The starting design was a nanobody directed at F9K07_17435, a putative NADH dehydrogenase/NAD(P)H nitroreductase from Pseudomonadota. All structures and effects described here came from computation, not from experiment.

Target sequence: MIDDVAQDALFRHARSHNGWLDREVSTEQIHALYELLKWGPTSVNCSPARFLFLRTPLARERLRPHLAAGNVEKAMSAPVVVVVGYDLAFYEKVPQLFPHRPQAGAAFEGPQNQAHAEQTAFRNGSLQGAYLMLAARALGLDCGPMSGFDAAGVDATFWPGTQVKTNFLCGLGHGDPQRLFARLPRLTFDEACAIQ

Starting nanobody, numbered sequentially along the chain: QVQLVESGGGLVQPGGSLRLSCAASGFTFSKSGMSWVRQAPGEGFEWVSSIWSDGSTEDGDSAKGRFTTSRDDAKNTLYLQMSNLQPEDTGVYYCATAPVFASKSGMGSWGQGTQVTVSS

This is the structural model for those sequences.
């Protein structure tokens, strides 16, 4: 079992950050991040998440027209913004990713299966997005997830010619502790859970 | 329990000024960012400004040049000084300890709001 220090880093002390210290995120850290998050479970190993790491100021500026006003400074000041997408054509990689049942992807093909494919891609892409944030915290990085953006604009800008849709944006770096909101309450066990 | 209580709203003529206050309790105010948001009649919420624990501010387009956000950590109070008010500034103004679209129910992470009406 991981110790209390590790649990604190991953959960108890982790925050959603709104501003960043002037420290870089290296290419080595970005690779290490993916090498951890890739082990997150997905249905039929479908792995629908797609990640763009916008590490240069020029790349991040392409987000600006699509951001809600309250997210502009948060995103533009981050050393990396991750565009977290989900690929509606994820099933094309099933023969590679699930080789003992390569035809399993057929259940997601065609217009009759589009709603099922989208639900599958979004659910499993969101699981991989959660693993991104846990992996970042495990590597000593901080996260600033954002949902306030024009998804159609981001998709057209960053996923042109693909079937990838944007799930959320995530600032990645070393968070400034003076740029935090108050910690919000959580539901009690009895409010969210039951044991049967 | 987080409690936020806005005050200082009222009726004012175009070009006028108001100072809004937000009394905060139930959390460590001095270590927390705070925001002002507003909702015009029949509209969604608009972010007005944020102020961080070091006193630095981030202003939305509606606030730049006209509104000043400040805080008094000794009194656990957030302020919005509004000047040169125009009819389009009419709405309910809320303070919040969290992103704009947290629940308003029970006055948890944001207050009940204070009405600002700008008309001749």
């Amino acid at each position: 079992m991981i110790d209390d220090v590790a649990q604190d880093a991953l959960f108890r002390h982790a925050r959603s950050h709104n501003g960043w210290l002037d420290r870089e995120v290296s290419t080595e850290q970005i690779h290490a991040l993916y090498e951890l998050l890739k082990w997150g479970p997905t249905s039929v190993n479908c792995s629908p998440a797609r990640f763009l790491f916008l590490r240069t100021p020029l790349a991040r500026e392409r987000l600006r027209p699509h951001l809600a006003a309250g997210n502009v400074e948060k995103a533009m000041s981050a050393p990396v913004v991750v565009v977290v997408g989900y690929d509606l054509a994820f099933y094309e990689k099933v023969p590679q990713l699930f080789p003992h049942r390569p035809q399993a992807g057929a259940a997601f093909e065609g217009p009759q299966n589009q709603a099922h494919a989208e639900q599958t891609a979004f659910r499993n892409g969101s699981l991989q997005g959660a693993y991104l944030m846990l992996a970042a915290r495990a590597l000593g990085l901080d996260c600033g997830p954002m949902s306030g953006f024009d998804a159609a604009g981001v998709d057209a800008t960053f996923w042109p010619g693909t079937q990838v849709k944007t799930n959320f944006l995530c600032g990645l770096g070393h968070g400034d502790p003076q740029r935090l909101f108050a910690r919000l309450p959580r539901l009690t066990f009895d409010e969210a859970c039951a044991i049967q | 329990q987080v409690q936020l209580v806005e005050s200082g709203g009222g009726l004012v003529q175009p070009g006028g000024s108001l100072r809004l206050s937000c009394a905060a309790s139930g959390f460590t105010f001095s270590k927390s960012g705070m925001s002002w948001v507003r909702q015009a009649p029949g509209e969604g919420f608009e972010w007005v400004s944020s102020i961080w624990s070091d006193g630095s501010t981030e202003d939305g387009d509606s606030a730049k040049g006209r509104f000043t956000t400040s805080r008094d950590d000794a009194k656990n109070t957030l302020y919005l000084q509004m000047s040169n008010l125009q009819p389009e500034d009419t709405g309910v103004y809320y303070c919040a300890t969290a992103p704009v679209f947290a629940s308003k129910s029970g006055m948890g992470s944001w207050g009940q709001g204070t009405q600002v009406t700008v008309s001749s």

The nanobody lay mainly against a target loop running from P177 to P185. In CDR1, F27 and S32 rested on the target's A182, while G33 made a backbone-to-backbone hydrogen bond with L180. In CDR2, W52 covered the target's N18, R179 and F181, and R179 also formed a salt bridge with D54 and a hydrogen bond with S56. CDR3 placed A98 against the target's L184 and P99 against its F181. At a neighbouring target helix, framework residue W47 met A69 and G70, and E58 of CDR2 met E73. This design was the first reference.

## Step 1: S35W/W52A/A98V

For S35W/W52A/A98V, the prediction was much weaker binding, with no reliable bound arrangement. The substitutions removed CDR2's broad aromatic contact with the target loop and added bulk near the target's F181 and L184. Either lost packing or crowding could have been responsible.

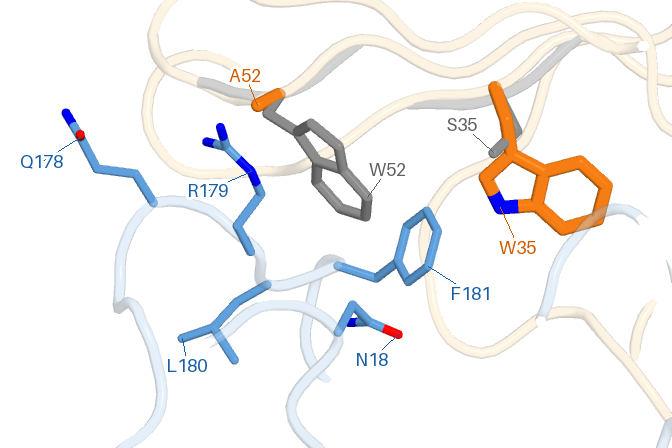
W52A and S35W overlaid on the earlier pose near target N18 and Q178–F181, with old side chains gray, new ones orange and target residues blue. Throughout, dashed lines are the polar contacts of just the one model drawn; the discussion ignores those that don't recur across predictions.

## Step 2: S53D

S53D was predicted to weaken binding severely. The CDR2 serine had only grazed the target's Q178, yet the aspartate variant could not be placed with confidence. So light a contact did not explain the loss, although a second negative charge beside the binder's D54 may have been unfavourable.

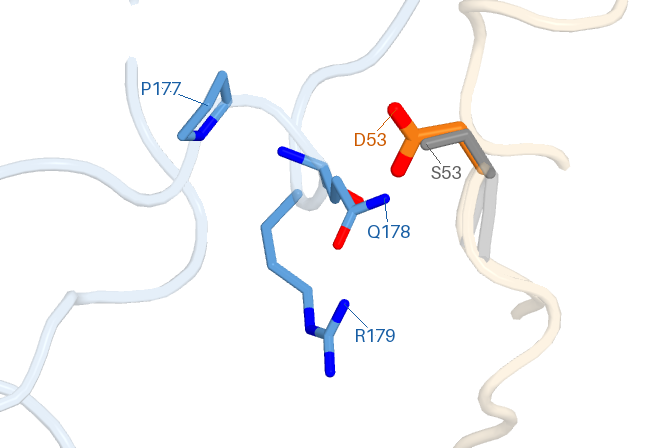
S53D overlaid on the earlier pose beside target P177, Q178 and R179.

## Step 3: T97Y

Given T97Y, the variant was expected to surpass the reference. The CDR3 threonine had scarcely reached the target's F181, A182 and L184, whereas tyrosine packed against the last two, plausibly because its ring could span this nonpolar surface. The binder's S32 also gained contact with target F181 and a hydrogen bond to the A182 backbone. T97Y was carried forward.

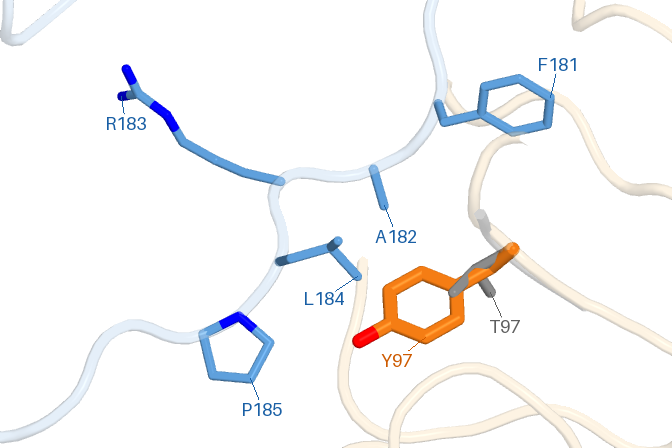
T97Y beside target residues F181 to P185.

## Step 4: F27L/S35D/Y97N

F27L/S35D/Y97N probably made a far poorer binder, and no dependable pose emerged. Two rings that had rested on the target's A182 were replaced by smaller groups, and a charge was introduced near its F181. Each was a plausible liability at a nonpolar surface, but their effects could not be separated.

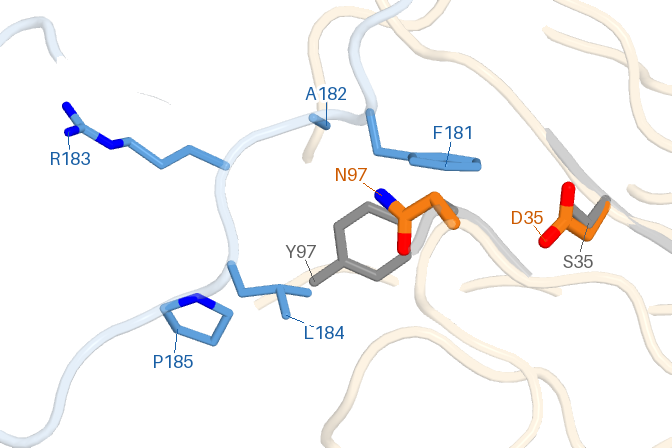
Y97N and S35D overlaid on the earlier pose near target F181 to P185.

## Step 5: G33F

With G33F swapped in, modelled binding fell sharply and the pose became uncertain. The CDR1 glycine had been hydrogen-bonded to the target's L180, backbone to backbone. Such pairing brings two chains close together, and probably left no room for a phenyl ring.

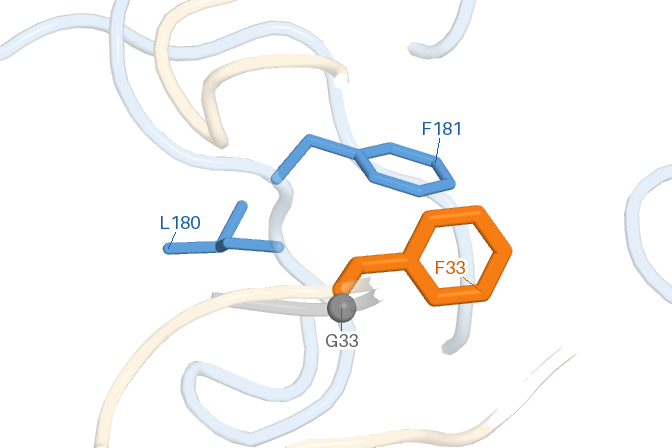
G33F overlaid on the earlier pose beside target L180 and F181.

## Step 6: S32F

For S32F, the likely result was better binding. Phenylalanine gave up the serine's hydrogen bond to the target's A182 backbone, but kept contact with F181 and A182 and extended it to L180. Covering three consecutive nonpolar residues apparently outweighed the lost bond. The reference now carried S32F/T97Y.

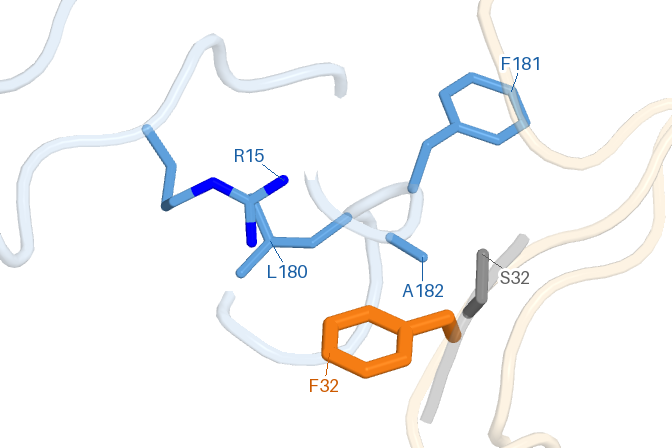
S32F with target R15, L180, F181 and A182.

## Step 7: S35R/S56N/Y97T

In the calculations, S35R/S56N/Y97T weakened binding greatly and left no trustworthy complex. It undid the tyrosine of step 3, altered a hydrogen-bond partner of target R179, and put a long, charged side chain near target F181. Since earlier designs had docked with T97, suspicion fell on the other two substitutions or on the combination.

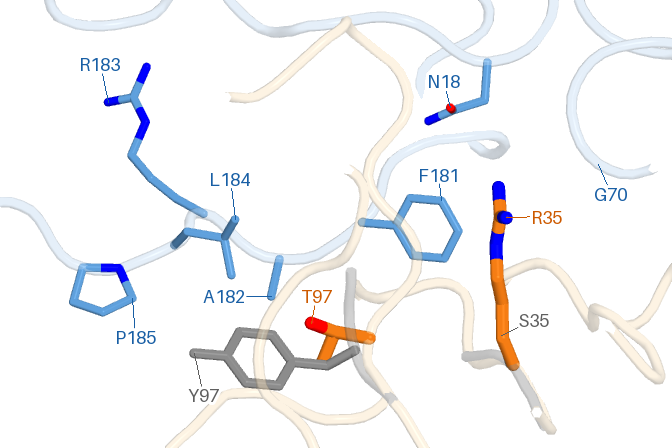
Y97T and S35R overlaid on the earlier pose near target N18, G70 and F181 to P185.

## Step 8: F32Y/W52F/Y97T

The F32Y/W52F/Y97T variant was expected to fall short of the reference. Y32 and F52 kept their predecessors' target partners, but T97 made only glancing contact, and the binder's F27 lost its hold on target A182. The binder's D54 gained contact with target Q178 while approaching the like-charged D176. Thinner packing around A182 and L184 was a reasonable, though unproven, explanation.

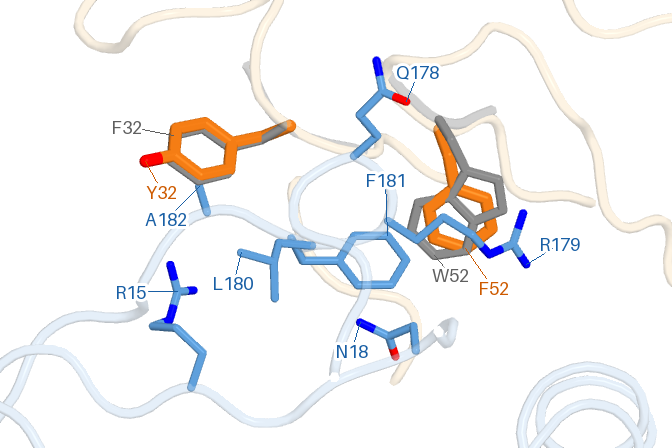
W52F and F32Y with target R15, N18 and Q178 to A182.

## Step 9: F32I/S50Y/A98Y

F32I/S50Y/A98Y was judged a much weaker binder, for which modelling found no convincing placement. CDR1 lost its ring against the target's L180–A182, while tyrosines replaced small residues facing its F181 and L184. Overfilling was possible, but no single substitution could be blamed.

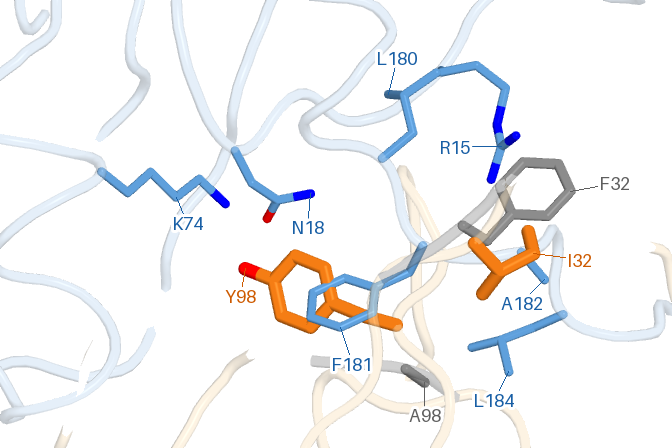
A98Y and F32I overlaid on the earlier pose near target R15, N18, K74, L180 to A182 and L184.

## Step 10: Y97F

Introducing Y97F lowered the predicted affinity. Phenylalanine still lay against the target's A182 and L184, although elsewhere in CDR3, F101 lost contact with target N71. The tyrosine hydroxyl thus seemed to matter, perhaps by positioning CDR3, but it had shown no hydrogen bond to the target that would explain the difference.

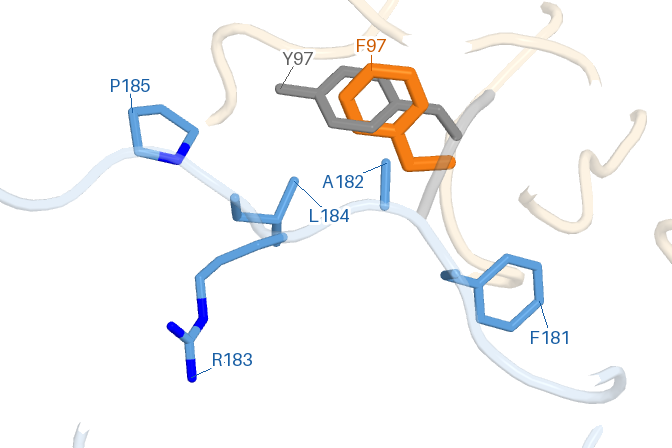
Y97F beside target residues F181 to P185.

## Step 11: S56F

For S56F, the forecast was essentially unchanged binding. At this CDR2 position, a hydrogen bond to the target's R179 gave way to packing on the same arginine, and the binder's W52 and D54 gained contacts with target L180 and Q178, respectively. Gains and losses appeared to cancel, and the reference kept S56.

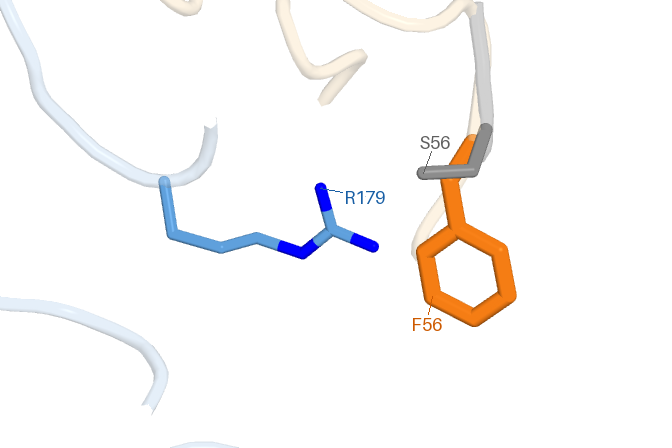
S56F beside target R179.

## Step 12: F32H

F32H was computed to weaken binding. Histidine retained the target's F181 and A182 but no longer packed against L180. Its smaller, more polar ring was presumably a poorer match for this hydrophobic stretch.

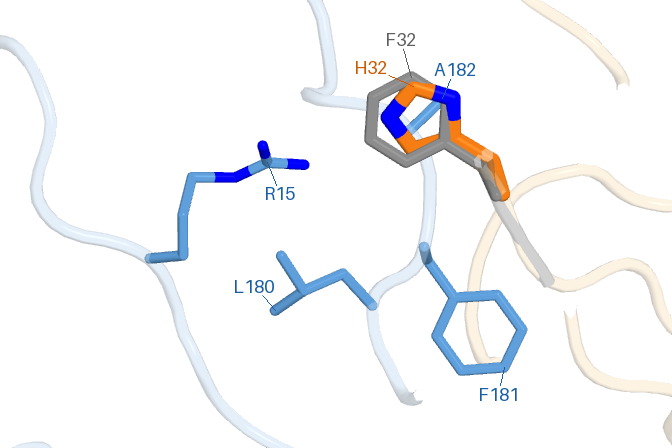
F32H with target R15, L180, F181 and A182.

## Step 13: F32P/P99L/F101E

With F32P/P99L/F101E, expected binding lay far below that of the reference. P32 lost the target's L180, while L99 kept the contact with its F181. In CDR3, F101 had rested on target G70 and N71; glutamate instead hydrogen-bonded to S147 and the G148 backbone. Any benefit from those bonds may have been overwhelmed by lost packing, or by adding one proline and removing another, which changes the shapes loops can adopt.

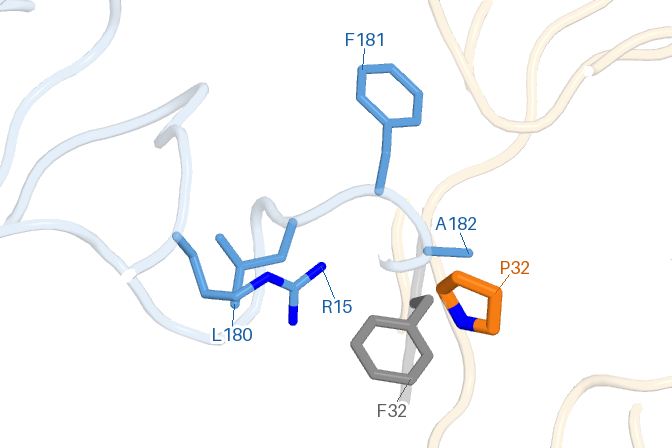
F32P with target R15, L180, F181 and A182.

## Step 14: S35T/W52F/F101E

S35T/W52F/F101E probably made a better binder. T35, like serine, only brushed the target's F181, and F52 kept R179 and F181 while releasing N18. The binder's D54 gained contact with target Q178.

The largest change in contacts was at E101, which packed against the target's M146 and S147 and hydrogen-bonded to N71 and to the backbone of S147 and G148. A carboxylate is well suited to accepting bonds from several amide groups, making this an attractive explanation. However, F101E and W52F had each appeared in a variant predicted to be weaker, and none of the three was tested alone. All three entered the reference.

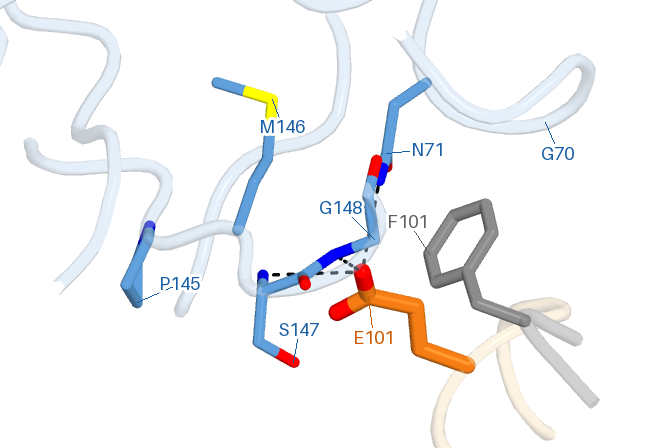
F101E with target G70, N71 and P145 to G148.

## Step 15: K31G/S50G/E101I

On substituting K31G/S50G/E101I, predicted binding dropped steeply. Isoleucine could form none of the glutamate's side-chain hydrogen bonds and only skimmed the target's A68, N71 and G148. The glycines gave up faint contacts with target P177 and F181, while the binder's F52 regained target N18. The result supported a role for the polar network, although the glycines might also have loosened CDR1 and CDR2.

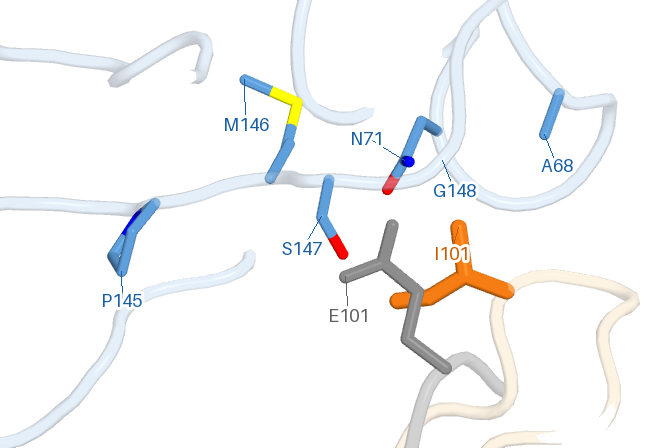
E101I with target A68, N71 and P145 to G148.

## Step 16: Y97R

For Y97R, the model pointed to much worse binding and gave no credible pose. A flexible, charged side chain replaced the ring that had covered the target's A182 and L184. It probably suited that nonpolar patch poorly and may have been repelled by the target's nearby R183.

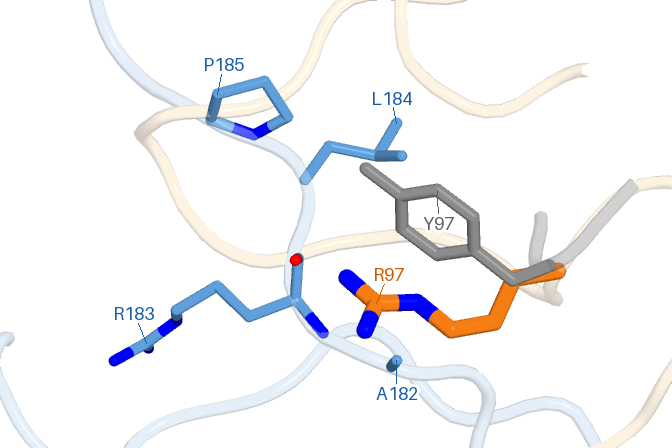
Y97R overlaid on the earlier pose beside target A182 to P185.

## The resulting design

The best design was that of step 14, carrying S32F/S35T/W52F/T97Y/F101E. It had a confidently modelled interface and was predicted to bind far better than the starting nanobody.

Final sequence: QVQLVESGGGLVQPGGSLRLSCAASGFTFSKFGMTWVRQAPGEGFEWVSSIFSDGSTEDGDSAKGRFTTSRDDAKNTLYLQMSNLQPEDTGVYYCAYAPVEASKSGMGSWGQGTQVTVSS

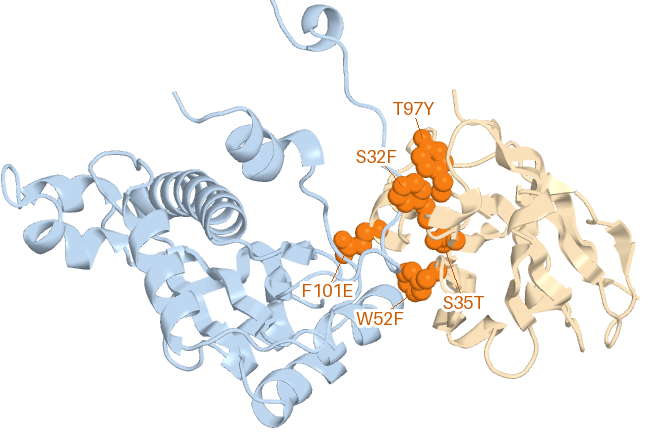
The final complex, with the target pale blue, the binder pale orange and side chains differing from the start shown as orange spheres.

## What the target asked of a binder

The predictions favoured aromatic cover of the target's L180–L184 stretch, with phenylalanine at binder position 32 and tyrosine specifically at 97. These were the two gains established by single substitutions. Between the chains, G33 preserved the backbone pairing with target L180, while the binder's F27, A98 and P99 completed the packing. Binder position 52 was aromatic in every favoured design, lying against target R179 and F181, and position 56 accepted either serine or phenylalanine. At the target's N71, S147 and G148, the predictions favoured glutamate at binder position 101, though only as part of a combination.

The predictions disfavoured a bulky ring at binder position 33, aspartate at 53, histidine at 32, and arginine or even phenylalanine at 97. Large or charged residues at 35, and larger ones at 50 and 98, appeared only in combinations that lost their pose, so keeping those positions small was the cautious reading.